The target was flagellin N-methylase, with the sequence: MRRKDSTEVLLAKLRDDLRAARGLSTERLAAQIQEIGFQCLRCGDCCTGEDNSVVVFPFEIRRILGATAMDWSDVVEPPQEGEWDSEGIFHTLEWRLKREDGSCKFYAKCNCKIYGSRPLLCSTYPFYLDSGALRCSECRGLGRKIRPGEAWKIAALLKRRCIIEIREAIALLERYEDFERGRPGKRGLCVVHDSEGEHRVITELHS

The starting binder was a nanobody, numbered sequentially along its chain: EVQLVESGGGVVQPGGSLRLSCVASRITVRDNAMAWYRQTPGNQRDWLATIFRSGSTDYADSVKGRFTVSRDNAKNTVYLQMNSLRPEDTALYYCRDLLEFYWGQGTLVTVSS

Backbone model:
């Protein structure tokens, strides 16, 4: 099947972004993180906000499965965003870390139950990269002194996260097969597209 | 370009008070987390206080109870009220947008008898 011209343009951009990400200076990022300062206070603000949905890649899901003895459906869920196909099936992109009652399933009593096995997004919070530039989300831990070694670890994780996010997007798009759009269905069948293919699940989020 | 101009520094005796001001341009202090840092010669800047977009505040242990951060959104200005000043508070004081990576020139506070 031949991919659309718009998909090929996006893939070309992602491949350029990947080359740029591999060239990021961990030393420069670490210096910036050390200048700002950061310590996680384990306050849970990033885990309990309604807009704090976390994309999780298949390899990260498997790491959590191994650390917790849970199964796939206990760890992740489809996102709420997506499109309906002509058969009334809801199509979504990538998995989200499961949430219950407006909070991350793994956060309880001021503690993350998977702290040592957190997704890369959670492990690098509040930091992110925007076109190679270091940015921060609002976080109560910002400003607190950080050791140079810890700043380096965050910077290295952030560069690795950036590279992995781009590689996962490329793999997803290379496997993605488009579909004919249609009206909402009533059965709650959902397809999740990730870097490893299509996954059919039943959910009540879209019925 | 974003500019942050600190002012209000000066010489004060121990136990005295000062209020520092930070006037922002090209960003809105209401919509950004704003923070105060200070620096002594030969050292990196130390974080002191943050006022978040919500208006909530947080402080370093060394200044908690003595320093108060606030803002006046109409004047696009952030303040640091410093009370019970000690000689070890002598430093160059900076404000910044906590979520971005730029600094002003700072304002000098000297606490000496």
């Amino acid at each position: 099947m031949r991919r659309k011209d718009s998909t090929e343009v996006l893939l070309a951009k992602l491949r350029d972004d990947l080359r740029a990400a591999r060239g990021l200076s961990t030393e420069r990022l670490a210096a910036q993180i050390q200048e700002i300062g950061f310590q996680c206070l384990r306050c849970g603000d990033c885990c309990t906000g309604e807009d704090n949905s976390v994309v999780v890649f298949p390899f990260e899901i498997r790491r959590i499965l191994g650390a917790t003895a849970m199964d796939w459906s206990d760890v992740v869920e489809p996102p709420q965003e997506g499109e309906w196909d002509s058969e009334g099936i809801f199509h979504t992109l990538e998995w989200r870390l499961k949430r219950e009652d407006g909070s991350c399933k793994f956060y309880a009593k001021c503690n993350c139950k998977i702290y040592g096995s957190r997704p890369l997004l959670c492990s690098t919070y509040p930091f992110y990269l925007d076109s190679g530039a270091l940015r921060c989300s609002e976080c109560r831990g910002l400003g607190r002194k950080i050791r140079p070694g810890e700043a380096w670890k965050i910077a290295a994780l952030l560069k690795r996260r950036c590279i992995i996010e781009i590689r996962e997007a490329i793999a997803l798009l290379e496997r993605y097969e488009d579909f004919e759009r249609g009206r909402p269905g009533k059965r709650g069948l959902c397809v999740v597209h990730d870097s490893e293919g299509e996954h059919r699940v039943i959910t009540e989020l879209h019925s | 370009e974003v500019q942050l101009v600190e002012s209000g520094g000066g010489v004060v005796q121990p136990g005295g008070s000062l209020r520092l001001s930070c006037v922002a341009s090209r960003i809105t202090v209401r919509d950004n987390a704003m923070a105060w840092y200070r620096q002594t010669p030969g050292n990196q800047r130390d974080w002191l206080a943050t006022i978040f977009r919500s208006g909530s505040t947080d402080y370093a242990d060394s200044v908690k109870g003595r320093f108060t951060v606030s803002r006046d959104n109409a004047k696009n200005t952030v303040y640091l009220q410093m009370n019970s000043l000690r000689p070890e508070d002598t430093a160059l004081y900076y404000c910044r947008d906590l979520l971005e990576f730029y600094w002003g020139q700072g304002t000098l506070v000297t606490v000496s008898s």

All structures and outcomes described here came from a structural model, and are plausible predictions that have not been checked by experiment.

## Design 1: A33P

A33P, in the binder's CDR1, was predicted to be beneficial and was carried forward. Proline lay against target E138, as alanine had. Elsewhere, binder Y37 moved its hydrogen bond from the backbone of target I36 to that of G143, binder R96 took over at I36, and binder R45 lost its salt bridge to target E35. Proline may have stiffened the loop, but the contacts offered no clear explanation.

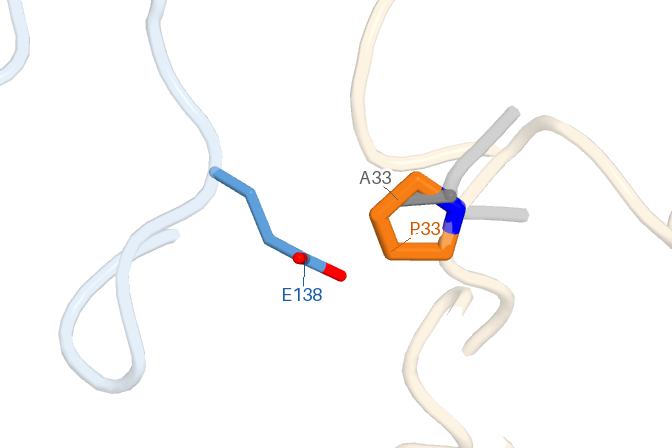
A33P beside target E138, with the old side chain gray, the new one orange and the target blue. The close-ups each come from a single predicted structure, whose polar contacts are dashed; the discussion ignores those that don't recur across predictions.

## Design 2: D58R

D58R, in CDR2, was predicted to be strongly deleterious. The aspartate had formed a salt bridge with target R144, and the mutant could not be placed reliably on the target. Reversing the charge probably turned attraction into repulsion.

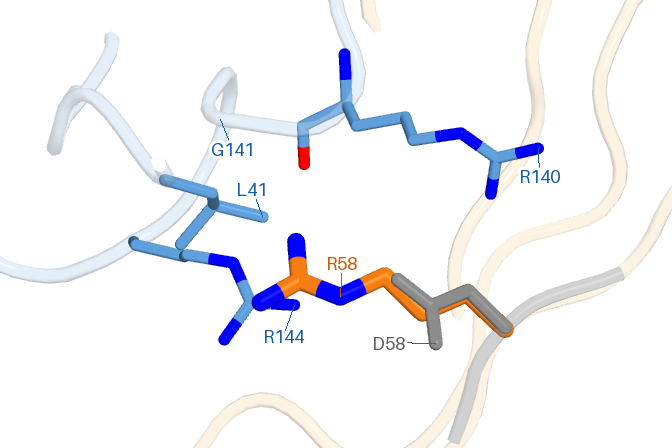
D58R laid onto the earlier pose, with target L41, R140, G141 and R144.

## Design 3: R96V+L99W

The CDR3 pair R96V+L99W was predicted to be highly deleterious. Binder R96 had hydrogen-bonded to the backbone of target E35 and I36, which a valine side chain cannot do, while L99 had only grazed target C136. No dependable binding mode emerged, and the two effects could not be separated.

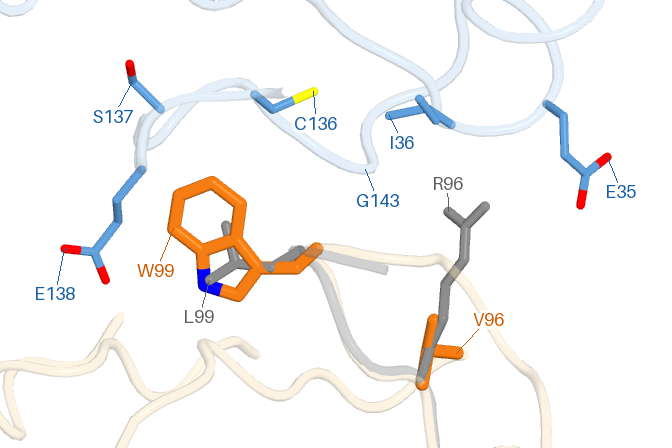
R96V+L99W laid onto the earlier pose, with target E35, I36, C136, S137, E138 and G143.

## Design 4: L99Y

For L99Y alone, the prediction was also strongly deleterious. The leucine's faint contact with target C136 gave way to an uncertain complex. So little contact could hardly explain the loss, but a large aromatic ring may have been difficult to accommodate.

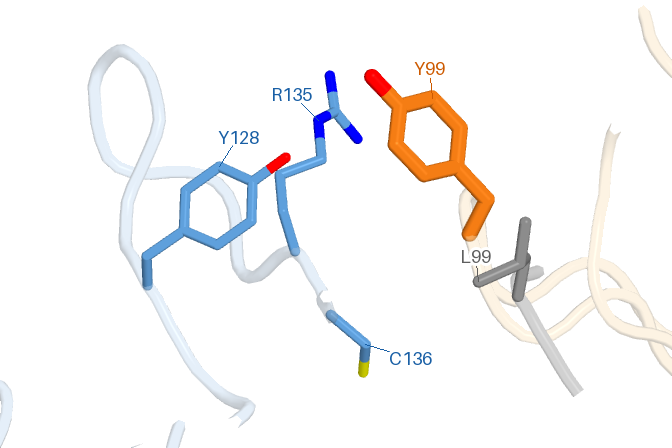
L99Y with target Y128, R135 and C136.

## Design 5: T57Y

T57Y, in CDR2, was predicted to be deleterious. Both side chains merely brushed target R140, so the contacts did not explain the decline. The A33P mutant remained the best design so far.

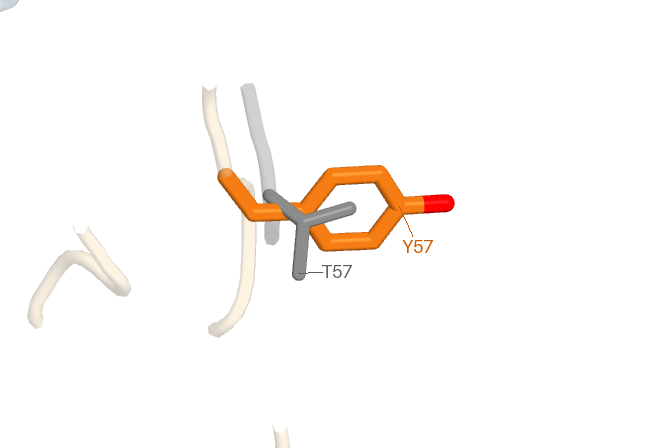
T57Y, with no target residue close enough to draw.

## Design 6: P33Q+R96W

Together, P33Q+R96W were predicted to be beneficial, and both were kept. Glutamine preserved the packing against target E138 and added a hydrogen bond to the backbone of C139. Tryptophan gave up arginine's hydrogen bonds and laid its broad ring against target I36 and C136. The binder shifted, returning its Y37 to target I36 and bringing its Q44 against target Q34. Neither mutation could be credited alone.

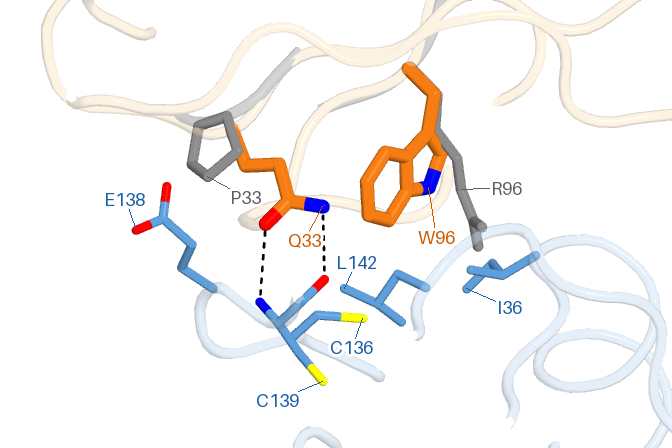
P33Q+R96W with target I36, C136, E138, C139 and L142, the old binder laid onto the new pose.

## Design 7: D58A

On this new background, D58A was predicted to be strongly deleterious. Alanine replaced the salt bridge to target R144 with no lasting contact, and binder F101 slipped off target Q32. Since both removing and reversing the charge were costly, the acid itself probably mattered.

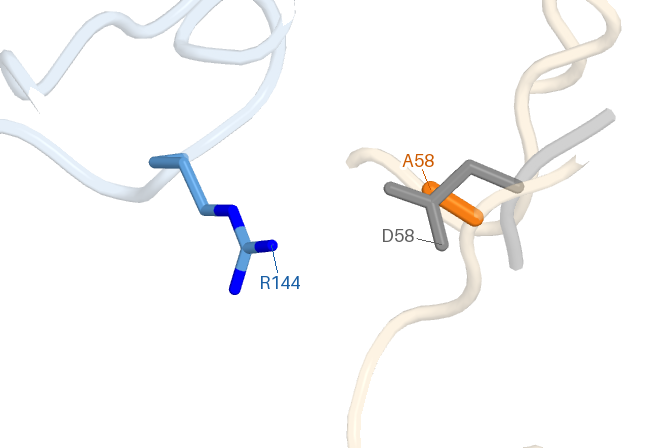
D58A with target R144.

## Design 8: Q33I+L98N

A markedly deleterious effect was predicted for Q33I+L98N. Isoleucine still touched target E138 but could not hydrogen-bond to C139. In CDR3, asparagine retained the main-chain bond to target C136 and added another, yet lost leucine's packing along C136, S137 and E138. Binder R53 also lost its hydrogen bond to target E138. The added bond apparently could not offset these combined losses.

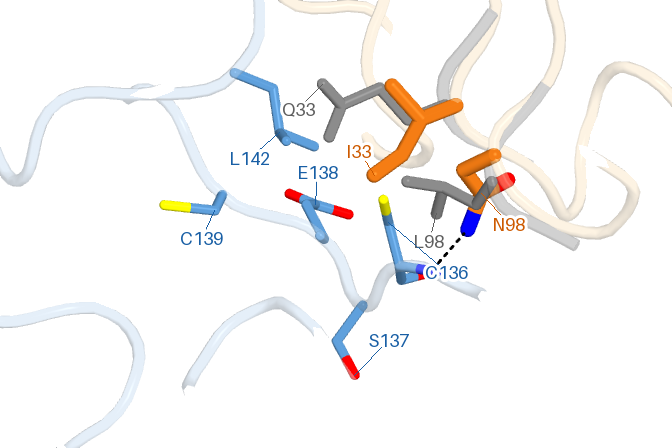
Q33I+L98N with target C136, S137, E138, C139 and L142.

## Design 9: F101K

F101K, in CDR3, was predicted to be highly deleterious. Lysine reached target Q32 and I36 as phenylalanine had, but binder Q44 left target Q34, and binder L98 left target S137 and E138. A flexible, charged chain was probably a poor substitute for a ring beside the hydrophobic I36.

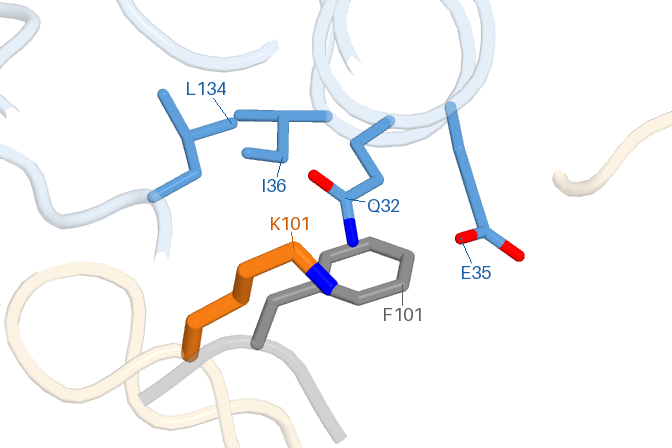
F101K with target Q32, E35, I36 and L134.

## Design 10: Q33L+F101T

Combining Q33L+F101T was predicted to be severely deleterious. The mutations removed the amide that had bonded to target C139 and the ring that had covered target Q32 and I36. No convincing complex was found, and either change could have been responsible.

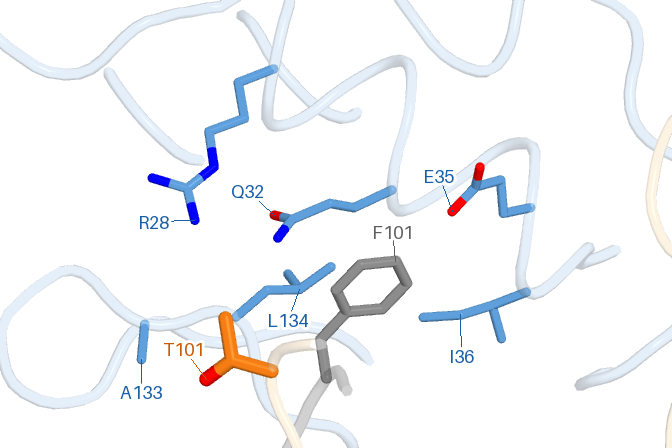
F101T laid onto the earlier pose, with target R28, Q32, E35, I36, A133 and L134.

## Design 11: Q33N

Q33N was predicted to be strongly deleterious, leaving the binder's placement unresolved. Asparagine carries the same amide as glutamine on a chain one carbon shorter, so it may have lacked the reach to rest on target E138 while bonding to C139.

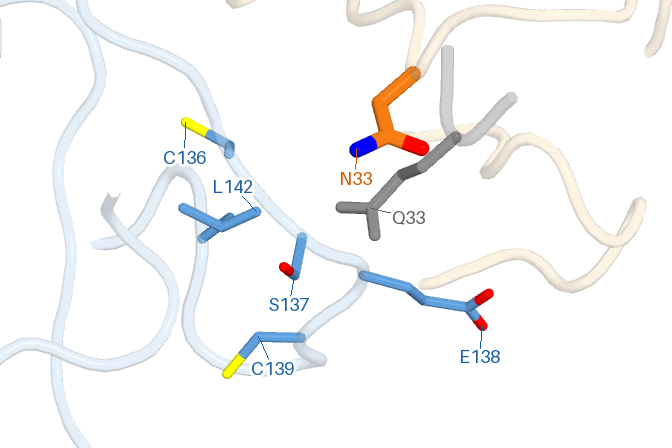
Q33N with target C136, S137, E138, C139 and L142.

## Design 12: Q33E

The prediction for Q33E was likewise highly deleterious, with no well-defined complex. Glutamate matches glutamine in length but cannot ordinarily donate a side-chain hydrogen bond, and its negative charge would probably have been repelled by target E138.

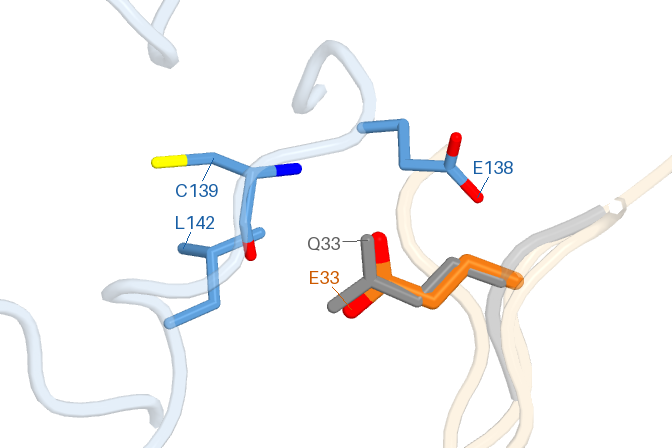
Q33E laid onto the earlier pose, with target E138, C139 and L142.

## Design 13: R53Y

In CDR2, R53Y was predicted to be severely deleterious. Tyrosine kept both the packing and the main-chain hydrogen bond to target E138 but lost the salt bridge, and binder F101 parted from target Q32. This suggested that E138 needed a charged partner as well as close contact.

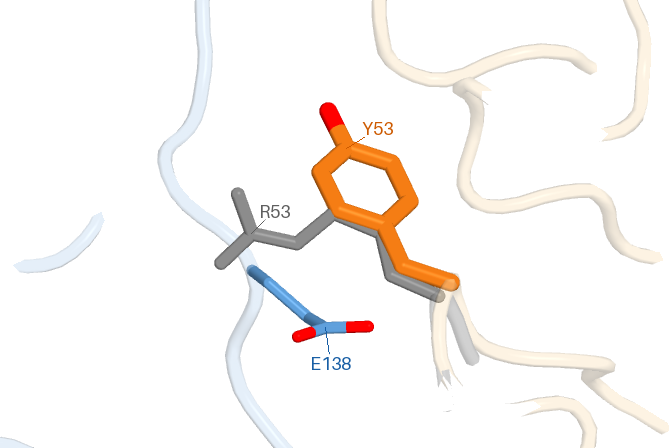
R53Y with target E138.

## Design 14: Q33M

Q33M was predicted to be neutral and was not adopted. Methionine lost the hydrogen bond to target C139 but touched L142 as well as E138. Binder W96 gained contact with target E35, and L99 replaced L98 against target S137 and E138. Extra packing may have compensated for the bond, suggesting that a long, unbranched, uncharged chain suited this background.

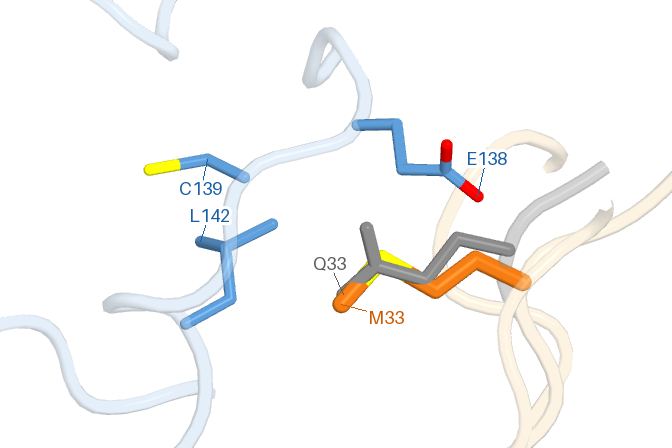
Q33M with target E138, C139 and L142.

## Design 15: L98E

L98E had a strongly deleterious predicted effect. Leucine had lain along target C136, S137 and E138, whereas glutamate paired with target R22 and touched I163 in a different binding orientation. An acid so near target E138 probably disfavored the original arrangement.

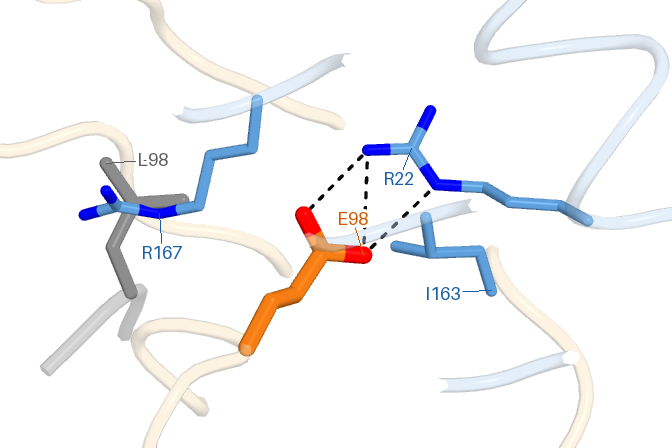
L98E with target R22, I163 and R167, the old binder laid onto the new pose.

## Design 16: R30S

R30S, in CDR1, was predicted to be beneficial and gave the best design so far. Neither residue made a persistent contact with the target, so the effect was presumably indirect. Binder W96 gained packing against target E35, and binder L98 moved from target C136, S137 and E138 to the hydrophobic I36 and L142. The contacts did not reveal how serine prompted this.

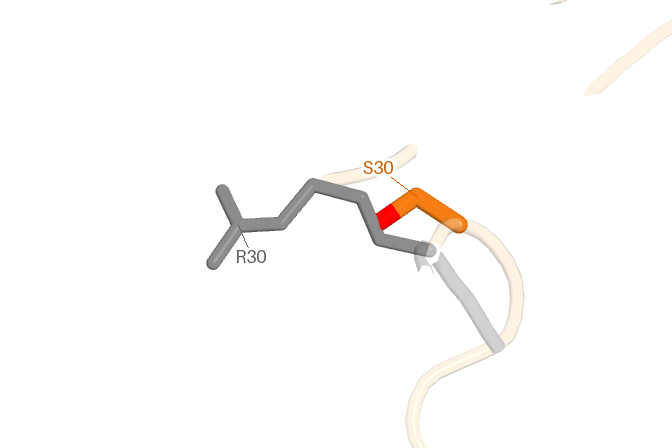
R30S, with no target residue close enough to draw.

## Design 17: R53K+L99P

With S30 in place, R53K+L99P was predicted to be highly deleterious. Lysine, though positive, kept only the packing and main-chain bond to target E138, without the salt bridge. Binder L99 had by now settled along target C136, S137 and E138, bonding backbone to backbone with C136. Proline, which has no backbone NH, lost that bond and only skimmed the target. Either loss could have contributed.

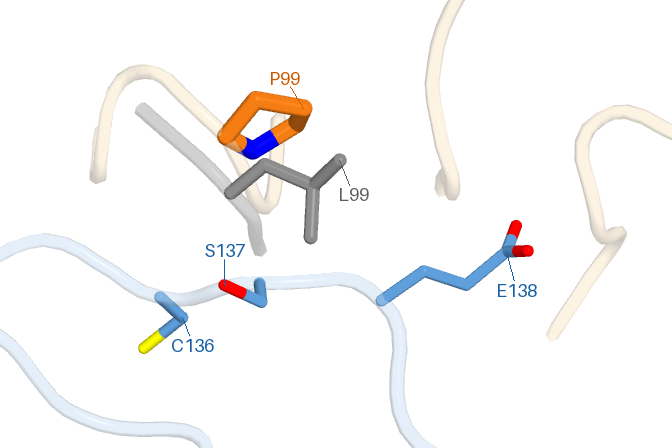
L99P with target C136, S137 and E138.

## Design 18: E100D

E100D, in CDR3, was predicted to be neutral and was not retained. Both acids formed a salt bridge with target R135, so charge seemed to matter more than length.

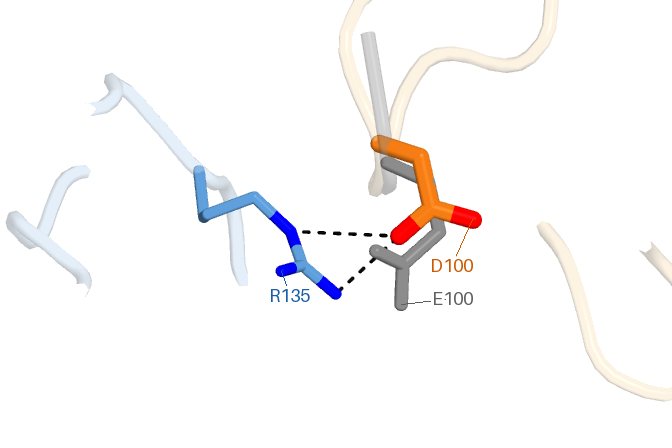
E100D with target R135.

## What the predictions favored

Design 16 was the best overall, carrying R30S+A33Q+R96W relative to the start, a combination predicted to be strongly beneficial. Its sequence was: EVQLVESGGGVVQPGGSLRLSCVASRITVSDNQMAWYRQTPGNQRDWLATIFRSGSTDYADSVKGRFTVSRDNAKNTVYLQMNSLRPEDTALYYCWDLLEFYWGQGTLVTVSS

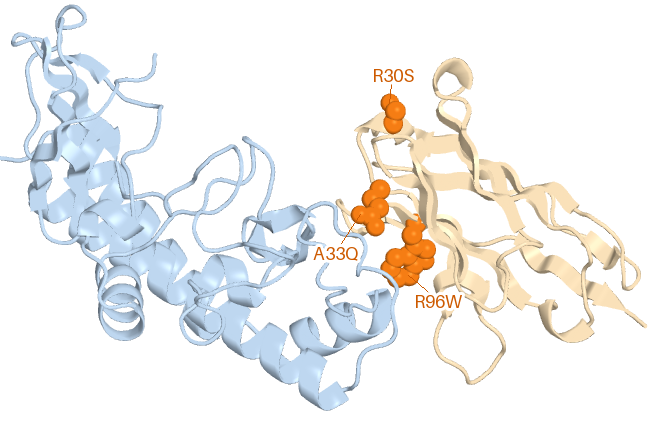
The final complex, with the target pale blue, the binder pale orange and side chains that differ from the start as orange spheres.

The predictions favored matched charges across the site: aspartate at binder position 58 for target R144, arginine at 53 for target E138, and either acid at 100 for target R135. Binder R45 and D46 added salt bridges to target E35 and K145, while binder Y37, W47 and F52 supplied aromatic packing, although none of these was varied.

Around target I36 and L142, the favored binder side chains were hydrophobic: tryptophan at 96, leucine at 98 and phenylalanine at 101. Leucine at 99 paired its backbone with target C136. Alongside W96, position 33 favored glutamine or methionine, and just outside the interface serine was preferred to arginine at 30.

The predictions argued against acids at 33 or 98 near target E138, a shortened amide at 33, loss of the salt bridges at 53 or 58, lysine at 101, and tyrosine at 57 or 99. Tryptophan and proline at 99 also fared poorly, but were tried only with other mutations.